Reshaping a minibinder for an HxlR family regulator

A tryptophan on a helix near the end of the chain is the bulkiest landmark of this site, which belongs to an HxlR family DNA-binding transcriptional regulator from Actinomycetes. Beside it stretches a largely nonpolar surface of leucine, isoleucine, valine and proline, bordered by charged residues.

Target sequence: MTRQALERLAAKWRVLLIYSLLAGPRRPAELRRRVPGITQKMLTETLRGMEADGLVERRVLKQAAPQHVEYELTALGLTLEEPLAAICKWASVNH

Starting design, a helical minibinder of 63 residues: SPRVDPEAQIRALARLLGPEVAAELSEEDLRAVLRGEASPAQKERVERGVERGFRRAERRRAQ

Here is the predicted structure of the unmutated complex.
Amino acid sequence: MTRQALERLAAKWRVLLIYSLLAGPRRPAELRRRVPGITQKMLTETLRGMEADGLVERRVLKQAAPQHVEYELTALGLTLEEPLAAICKWASVNH
Amino acid sequence: SPRVDPEAQIRALARLLGPEVAAELSEEDLRAVLRGEASPAQKERVERGVERGFRRAERRRAQ
């Protein structure tokens, strides 16, 4: 699989992750179940990119091992729902 | 409700979609969509651009 193909899959994963988080904070295991074909490593890398872009926040609910982590959309991330629904019909149907 | 910075929204949307999809889209059309002020023609152009971008990506993957 080429790097270009991997980047296009990541774009679809990012869109699906936005929609998966619209209902509120979710754990990584829940997100993985909602995004078919994503591995744990790819999910972690994708979420880190979205965090760096200001779309999600990572919350640590328990510091001691094993850590309890959730992700939640930021205000910026939430603003993308309407434009995505207007421009990406497959995401609107799945929501 | 407070509005998010439109420039940040455009950058975030472009990064979310990726460079190949973003290259199919007009910045003017995107701004209109983000403001809720897009004409039907602008919405259609953006929608078609997104479809072309994703279709092109999938076609290359198959080859």

All structures and shifts in binding described here are computed predictions, not experimental observations. Each candidate is built on the current lead, the best design so far, and compared with it. Changes always refer to binder residues.

The first candidate, Leu34→Ile in helix 3, scores above the starting design. Both side chains rest against target Pro83, so the contacts do not explain the gain, although isoleucine's different branching may fit the proline ring more neatly. This becomes the current lead.

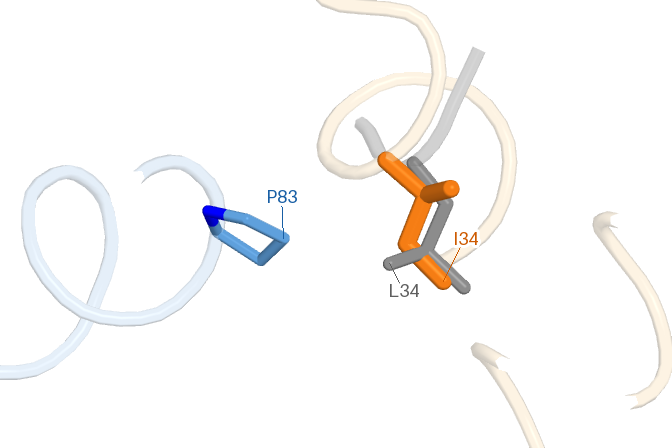
Leu34→Ile beside target Pro83, with the old side chain in gray, the new one in orange and target residues in blue. These views use one predicted model apiece and draw its polar contacts as dashes; the discussion ignores those that don't recur across predictions.

Pro2→Ile, in the opening loop, leaves the prediction about level. Proline touches target Leu78, and isoleucine reaches target Ala75 as well. Extra nonpolar contact so near the chain's end apparently adds little, and the change is not kept.

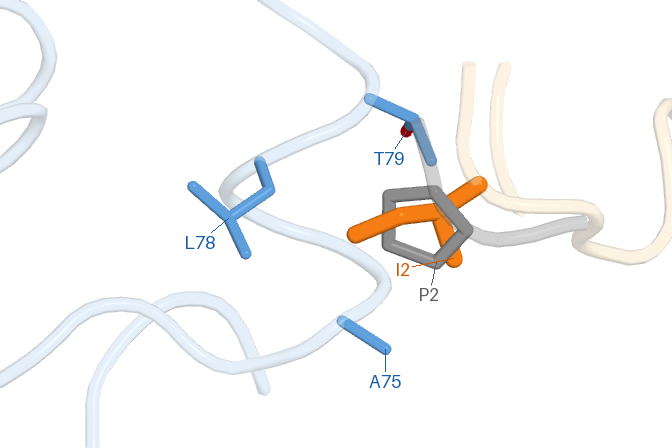
Pro2→Ile with target Ala75, Leu78 and Thr79.

Ala8→Leu/Leu16→Phe/Gly18→Ala gives a far poorer predicted binder, which cannot be placed reliably on the target. In the lead, Leu16 of helix 1 nestles among target Arg14, Val15, Ile18 and Leu84, while binder Ala8 and Gly18 only graze the surface. A rigid aromatic ring may not fit that hollow, but the other changes could share the blame. The lead stands.

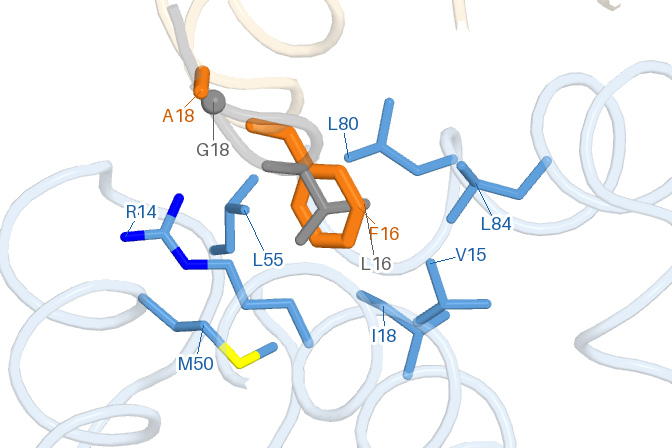
Leu16→Phe and Gly18→Ala with target residues including Arg14, Val15, Ile18 and Leu84.

For Val46→Arg/Arg60→Lys, both in helix 4, the predicted effect is strongly negative, and the pair is dropped. No convincing complex emerges. Binder Arg60 has no lasting contact in the lead, whereas Val46 lies against target Ile87. The likelier culprit is therefore the long, charged arginine brought up to a nonpolar partner.

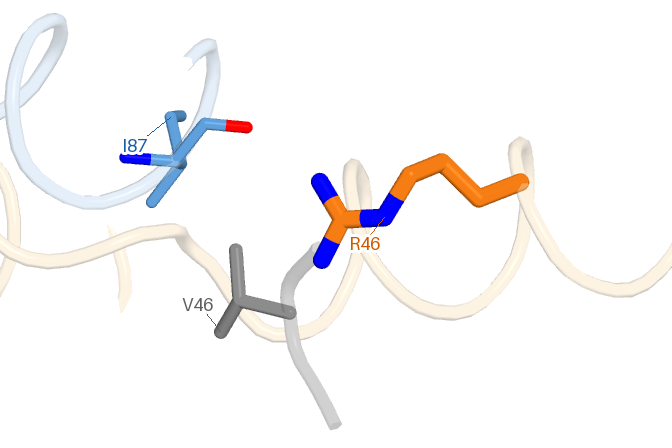
Val46→Arg near target Ile87, with the variant laid onto the earlier design's pose.

Leu16→Gln/Glu58→Asp scores far below the current lead and is discarded, its binding mode uncertain. Glutamine puts an amide among target Val15, Ile18 and Leu84, whose side chains cannot replace the hydrogen bonds it would make with water. That probably matters more than shortening binder Glu58, the helix 4 residue that forms a salt bridge with target Arg8.

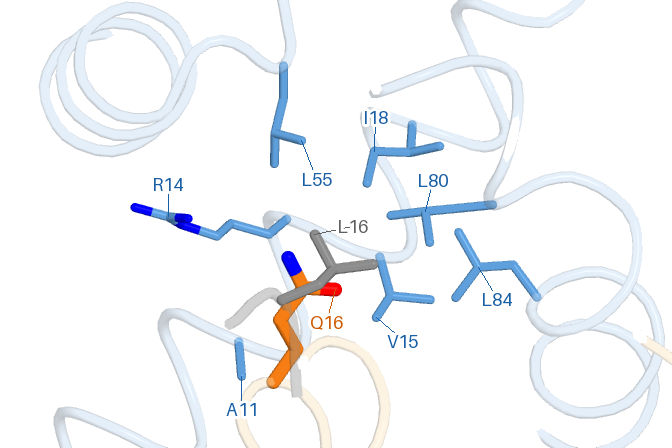
Leu16→Gln with target residues including Val15, Ile18, Leu80 and Leu84.

With Val46→Phe/Glu47→Arg/Glu58→Asp, all in helix 4, the modelled interface deteriorates. Phenylalanine keeps valine's contact with target Ile87 and spreads onto target Pro83 and Ala86. Position 47 trades target Lys89 for Ile87, and the aspartate preserves the bridge to target Arg8. Neighboring contacts rearrange, with binder Leu13 losing target Leu84. The added bulk may disturb the packing, but no single cause is isolated, and the lead stays.

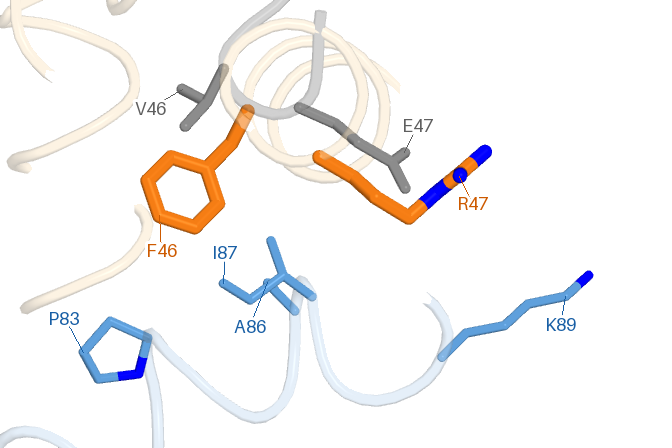
Val46→Phe and Glu47→Arg with target Pro83, Ala86, Ile87 and Lys89.

Leu13→Arg/Glu47→Asp is predicted to be very harmful and is set aside. The candidate has no dependable placement. In the lead, Leu13 of helix 1 covers target Leu84 and Ile87, and binder Glu47 touches target Lys89. Burying a charge at position 13 plausibly costs much more than exchanging one acid for another.

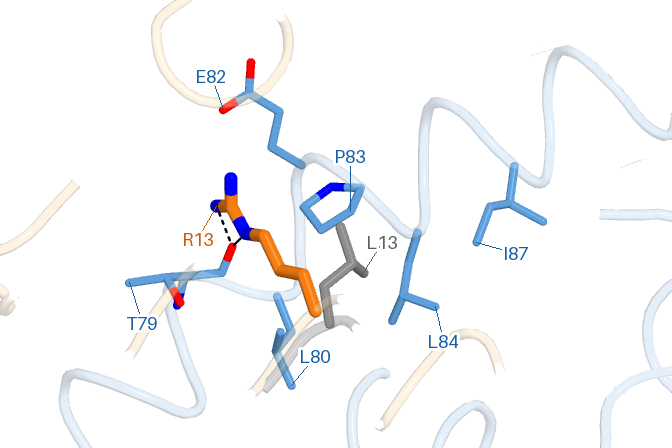
Leu13→Arg with target residues including Leu80, Pro83, Leu84 and Ile87.

Leu16→Met yields a better predicted binder and becomes the current lead. Methionine retains the packing against target Arg14, Val15, Ile18 and Leu84, although the backbone hydrogen bond to Arg14 goes. The binder also shifts: its Leu17 meets target Ile87, its Val33 and Lys43 reach target Trp90, and its Phe54 leaves target Ala11. Being more flexible than phenylalanine and less polar than glutamine, methionine may fill the hollow while letting the helices settle differently.

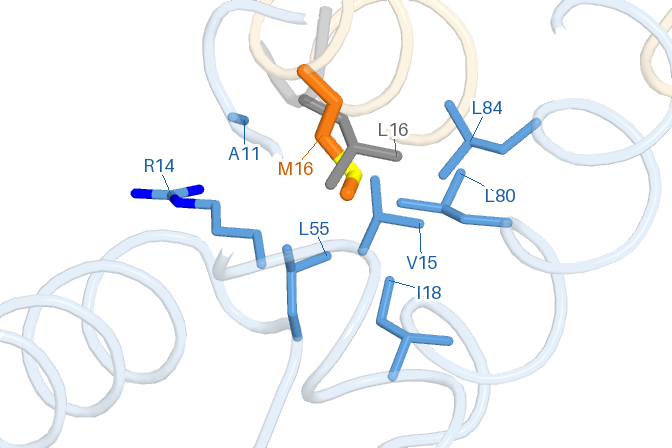
Leu16→Met with target residues including Arg14, Val15, Ile18 and Leu84.

The predicted effect of Arg15→Asn/Glu47→Ala is positive, and both changes are carried forward. In helix 1, asparagine gives up the salt bridge to target Asp53. In helix 4, alanine stays against target Trp90 but loses the hydrogen bond to target Asn94. Binder Met16 meanwhile gains target Leu80, and binder Ile34 eases off target Pro83. Polar contacts compete with water and may be worth little here, though which change helps is unresolved.

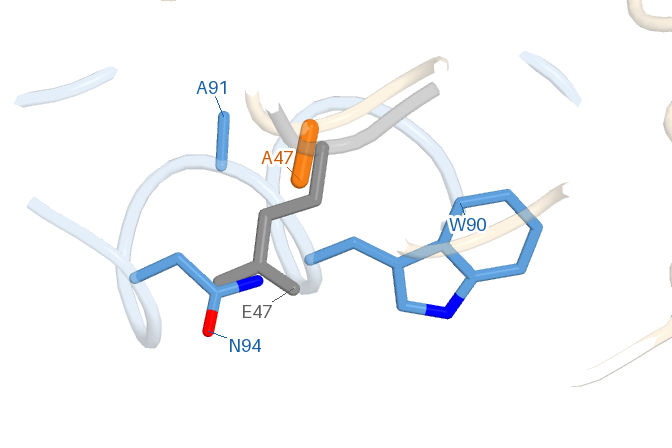
Glu47→Ala with target Trp90, Ala91 and Asn94.

Leu13→Tyr scores far below the new lead and is rejected. Leucine sits against target Pro83, Leu84 and Ile87, and with tyrosine there is no trustworthy bound arrangement. This single change suggests that the spot has little tolerance for a large ring tipped with a hydroxyl.

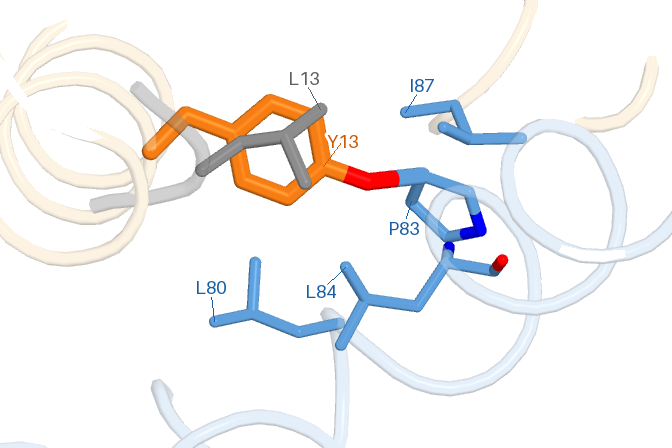
Leu13→Tyr with target Leu80, Pro83, Leu84 and Ile87.

Ala12→Met/Glu27→Pro/Glu37→Thr is predicted to be harmless but no help, so the lead is unchanged. In helix 1, alanine touches target Leu76 and Leu80, while methionine reaches target Asp53, Leu55 and Leu80. Binder Met16 gains a backbone hydrogen bond with target Ala10, but binder Leu13 loses target Ile87. Positions 27 and 37 make no persistent contact. Gains and losses may cancel, or the remote changes may mask a benefit.

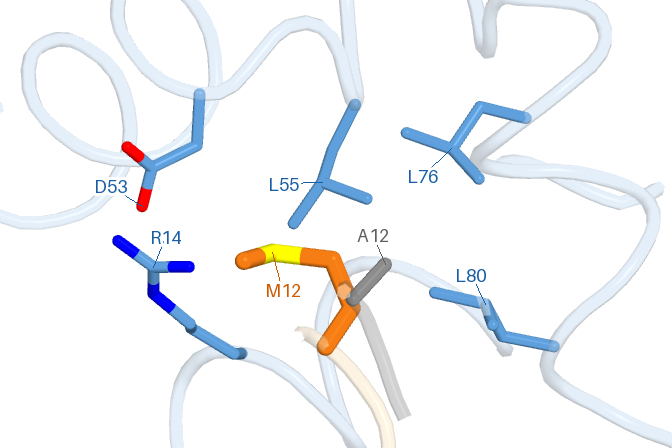
Ala12→Met with target Arg14, Asp53, Leu55, Leu76 and Leu80.

Ala12→Lys makes a much poorer predicted binder, with no well-defined complex, and is not adopted. Lysine might seem a natural partner for target Asp53, but this position also faces target Leu76 and Leu80. Since the similarly long methionine is accommodated, charge is a more plausible problem than size.

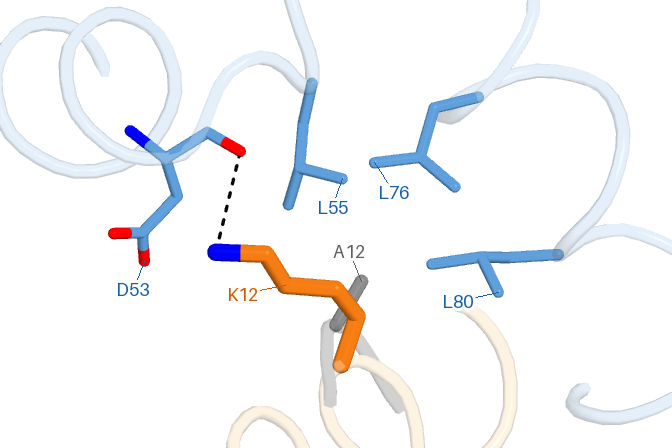
Ala12→Lys with target Asp53, Leu55, Leu76 and Leu80.

Asn15→Arg, a return to the starting residue, scores about the same as the current lead. The salt bridge to target Asp53 comes back, but the arginine also lies near the positive charge of target Arg14, and binder Met16 loses target Leu80. Attraction and repulsion may offset one another. Asparagine stays.

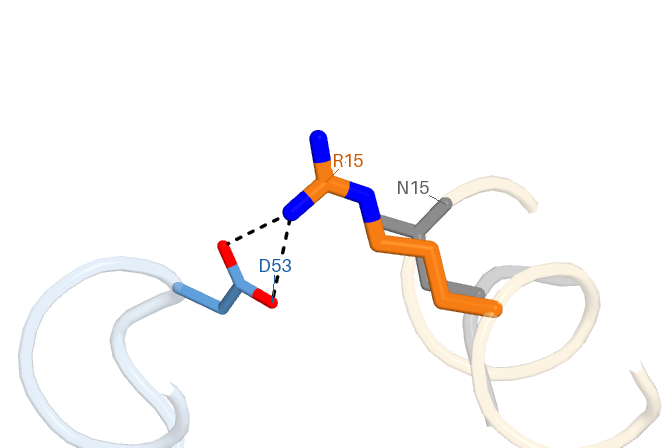
Asn15→Arg beside target Asp53.

With Ala12→Met/Ile34→Leu/Glu51→Asp, the modelled interface improves, and this candidate takes the lead. Methionine again reaches target Asp53 and Leu55, binder Gln9 and Leu13 close onto target Leu80, and binder Met16 bonds to the backbone of target Ala10. Leu13 gives up target Pro83 and Ile87. Restoring Leu34 undoes the first change and renews contact with target Pro83, while Asp51 in helix 4 drops a salt bridge to target Arg8. Met12 brings no net gain alongside Pro27 and Thr37, so the credit belongs to the combination.

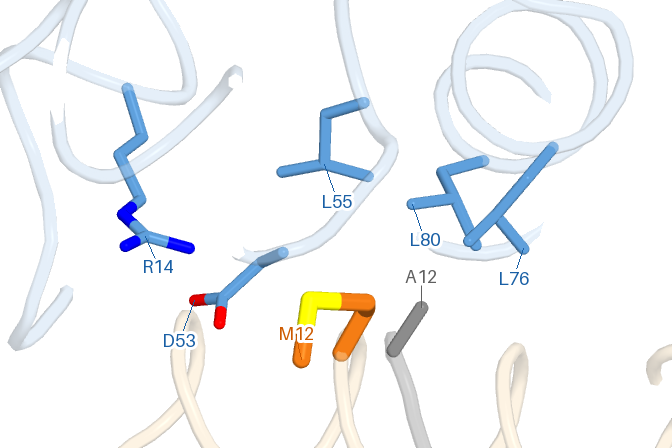
Ala12→Met among target Arg14, Asp53, Leu55, Leu76 and Leu80.

Asn15→Phe/Glu58→Arg has a strongly negative predicted effect and is not kept. Phenylalanine lies against target Ala11 and Arg14, which asparagine only brushes. Arginine at 58, however, loses the salt bridge to target Arg8 and finds no stable partner. Binder Met16 and Val50 also lose target Leu80 and Ile87, respectively. The charge reversal is a reasonable suspect, though this pair alone cannot establish it.

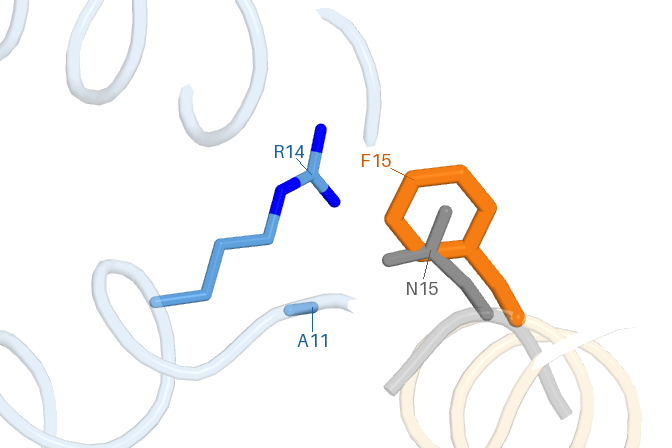
Asn15→Phe with target Ala11 and Arg14.

Glu58→Lys on its own scores far below the lead, which is retained. The bridge to target Arg8 disappears, lysine engages nothing consistently, and binder Gln9, Met12 and Leu13 all slip off target Leu80. Unlike the dispensable bridge at position 15, this one appears to help hold the whole binder in register.

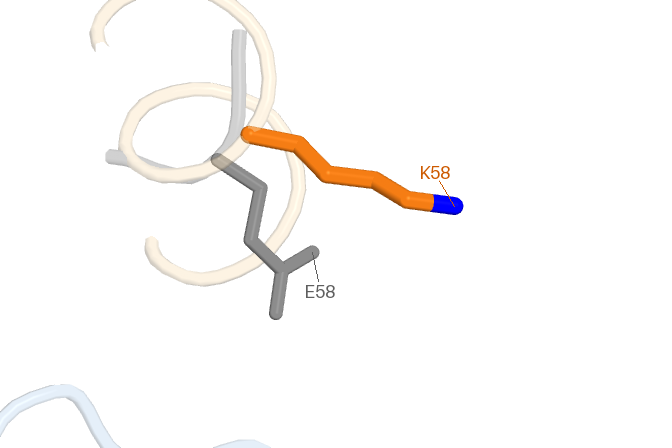
Glu58→Lys, with the old binder laid onto the new pose and no target residue close enough to be drawn.

Met12→Leu/Leu13→Ala is predicted to be severely harmful and is left behind. In the lead, these neighbors together cover target Asp53, Leu55, Leu80 and Leu84; after the changes, the binder's position is unclear. Leucine lacks methionine's reach, and alanine probably leaves a gap. Either could be responsible, but staying nonpolar is evidently not enough.

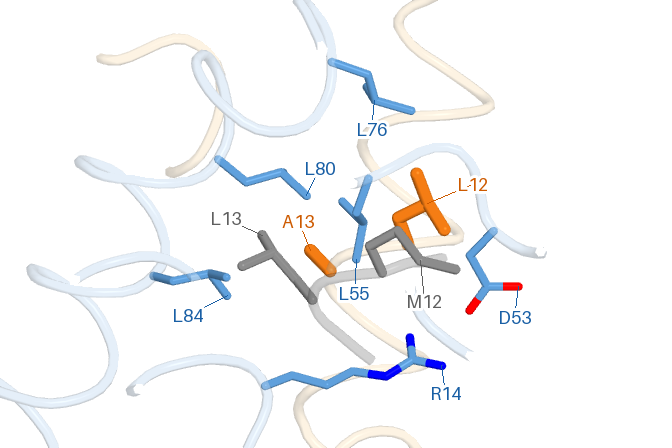
Met12→Leu/Leu13→Ala with target residues including Asp53, Leu55, Leu80 and Leu84.

Leu17→Thr, at the end of helix 1, produces a far poorer predicted binder and is rejected. Leucine leans on target Leu84, whereas the threonine variant has no credible docked structure. Short, polar and branched close to the backbone, threonine may both uncover the nonpolar patch and weaken the helix.

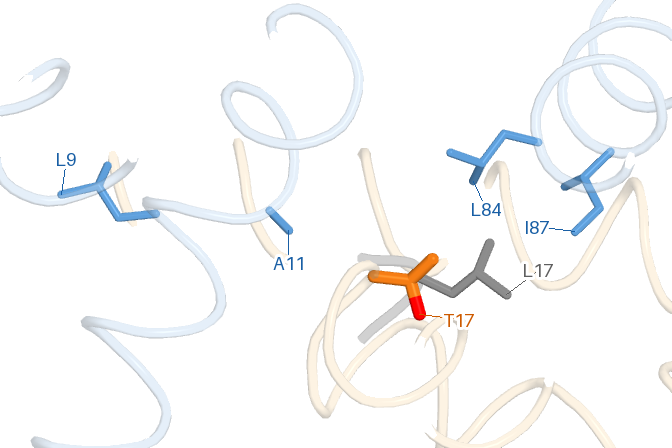
Leu17→Thr with target Leu9, Ala11, Leu84 and Ile87.

Met16→Arg scores far below the current lead and is dropped. Methionine fits among target Ala11, Val15, Leu80 and Leu84, with its backbone hydrogen-bonded to target Ala10 and Ala11. With arginine, no reliable complex is found, probably because this nonpolar hollow cannot compensate for burying a bulky charged group.

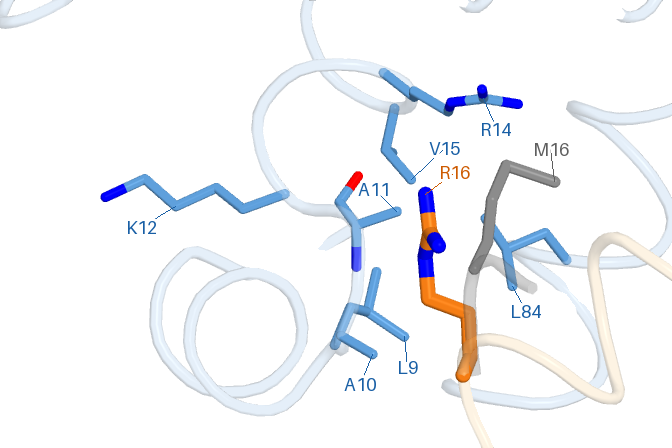
Met16→Arg, laid onto the earlier design's pose, with target residues including Ala10, Ala11, Val15 and Leu84.

The best design overall carries Ala12→Met/Arg15→Asn/Leu16→Met/Glu47→Ala/Glu51→Asp, with position 34 back at its original leucine. It is a far better predicted binder than the start, and its interface is modelled with confidence.

Final sequence: SPRVDPEAQIRMLANMLGPEVAAELSEEDLRAVLRGEASPAQKERVARGVDRGFRRAERRRAQ

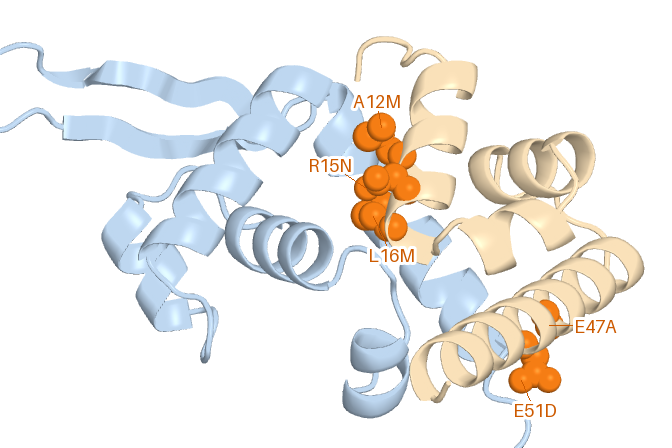
The whole final complex, with the target in pale blue, the binder in pale orange and the side chains that differ from the start as orange spheres.

Against this target, the predictions favor a closely fitted aliphatic face on binder helix 1. Met12, Leu13, Met16 and Leu17 together cover target Val15, Leu55, Leu80 and Leu84. Methionine is the best of the residues tried at 16, methionine at 12 belongs to a favorable combination, and leucine is preferred at 13 and 17. Binder Val4, Ala8 and Gln9 extend this face over target Leu76, with Gln9 hydrogen-bonding to target Thr79.

The favored design also lays modest nonpolar side chains, Val33, Leu34, Val46, Ala47 and Val50, along the target helix bearing Pro83, Ile87 and Trp90, with binder Lys43 also against the tryptophan. Target Arg8 is met by binder Phe54 and by an acid at position 58, whereas the polar contacts from positions 15, 47 and 51 appear expendable. The predictions argue against charged, polar or aromatic replacements in the helix 1 core, against shortening its side chains, and against a positive charge at 58. Less certainly, since those changes come only in combinations, they also disfavor bulk or charge at 46.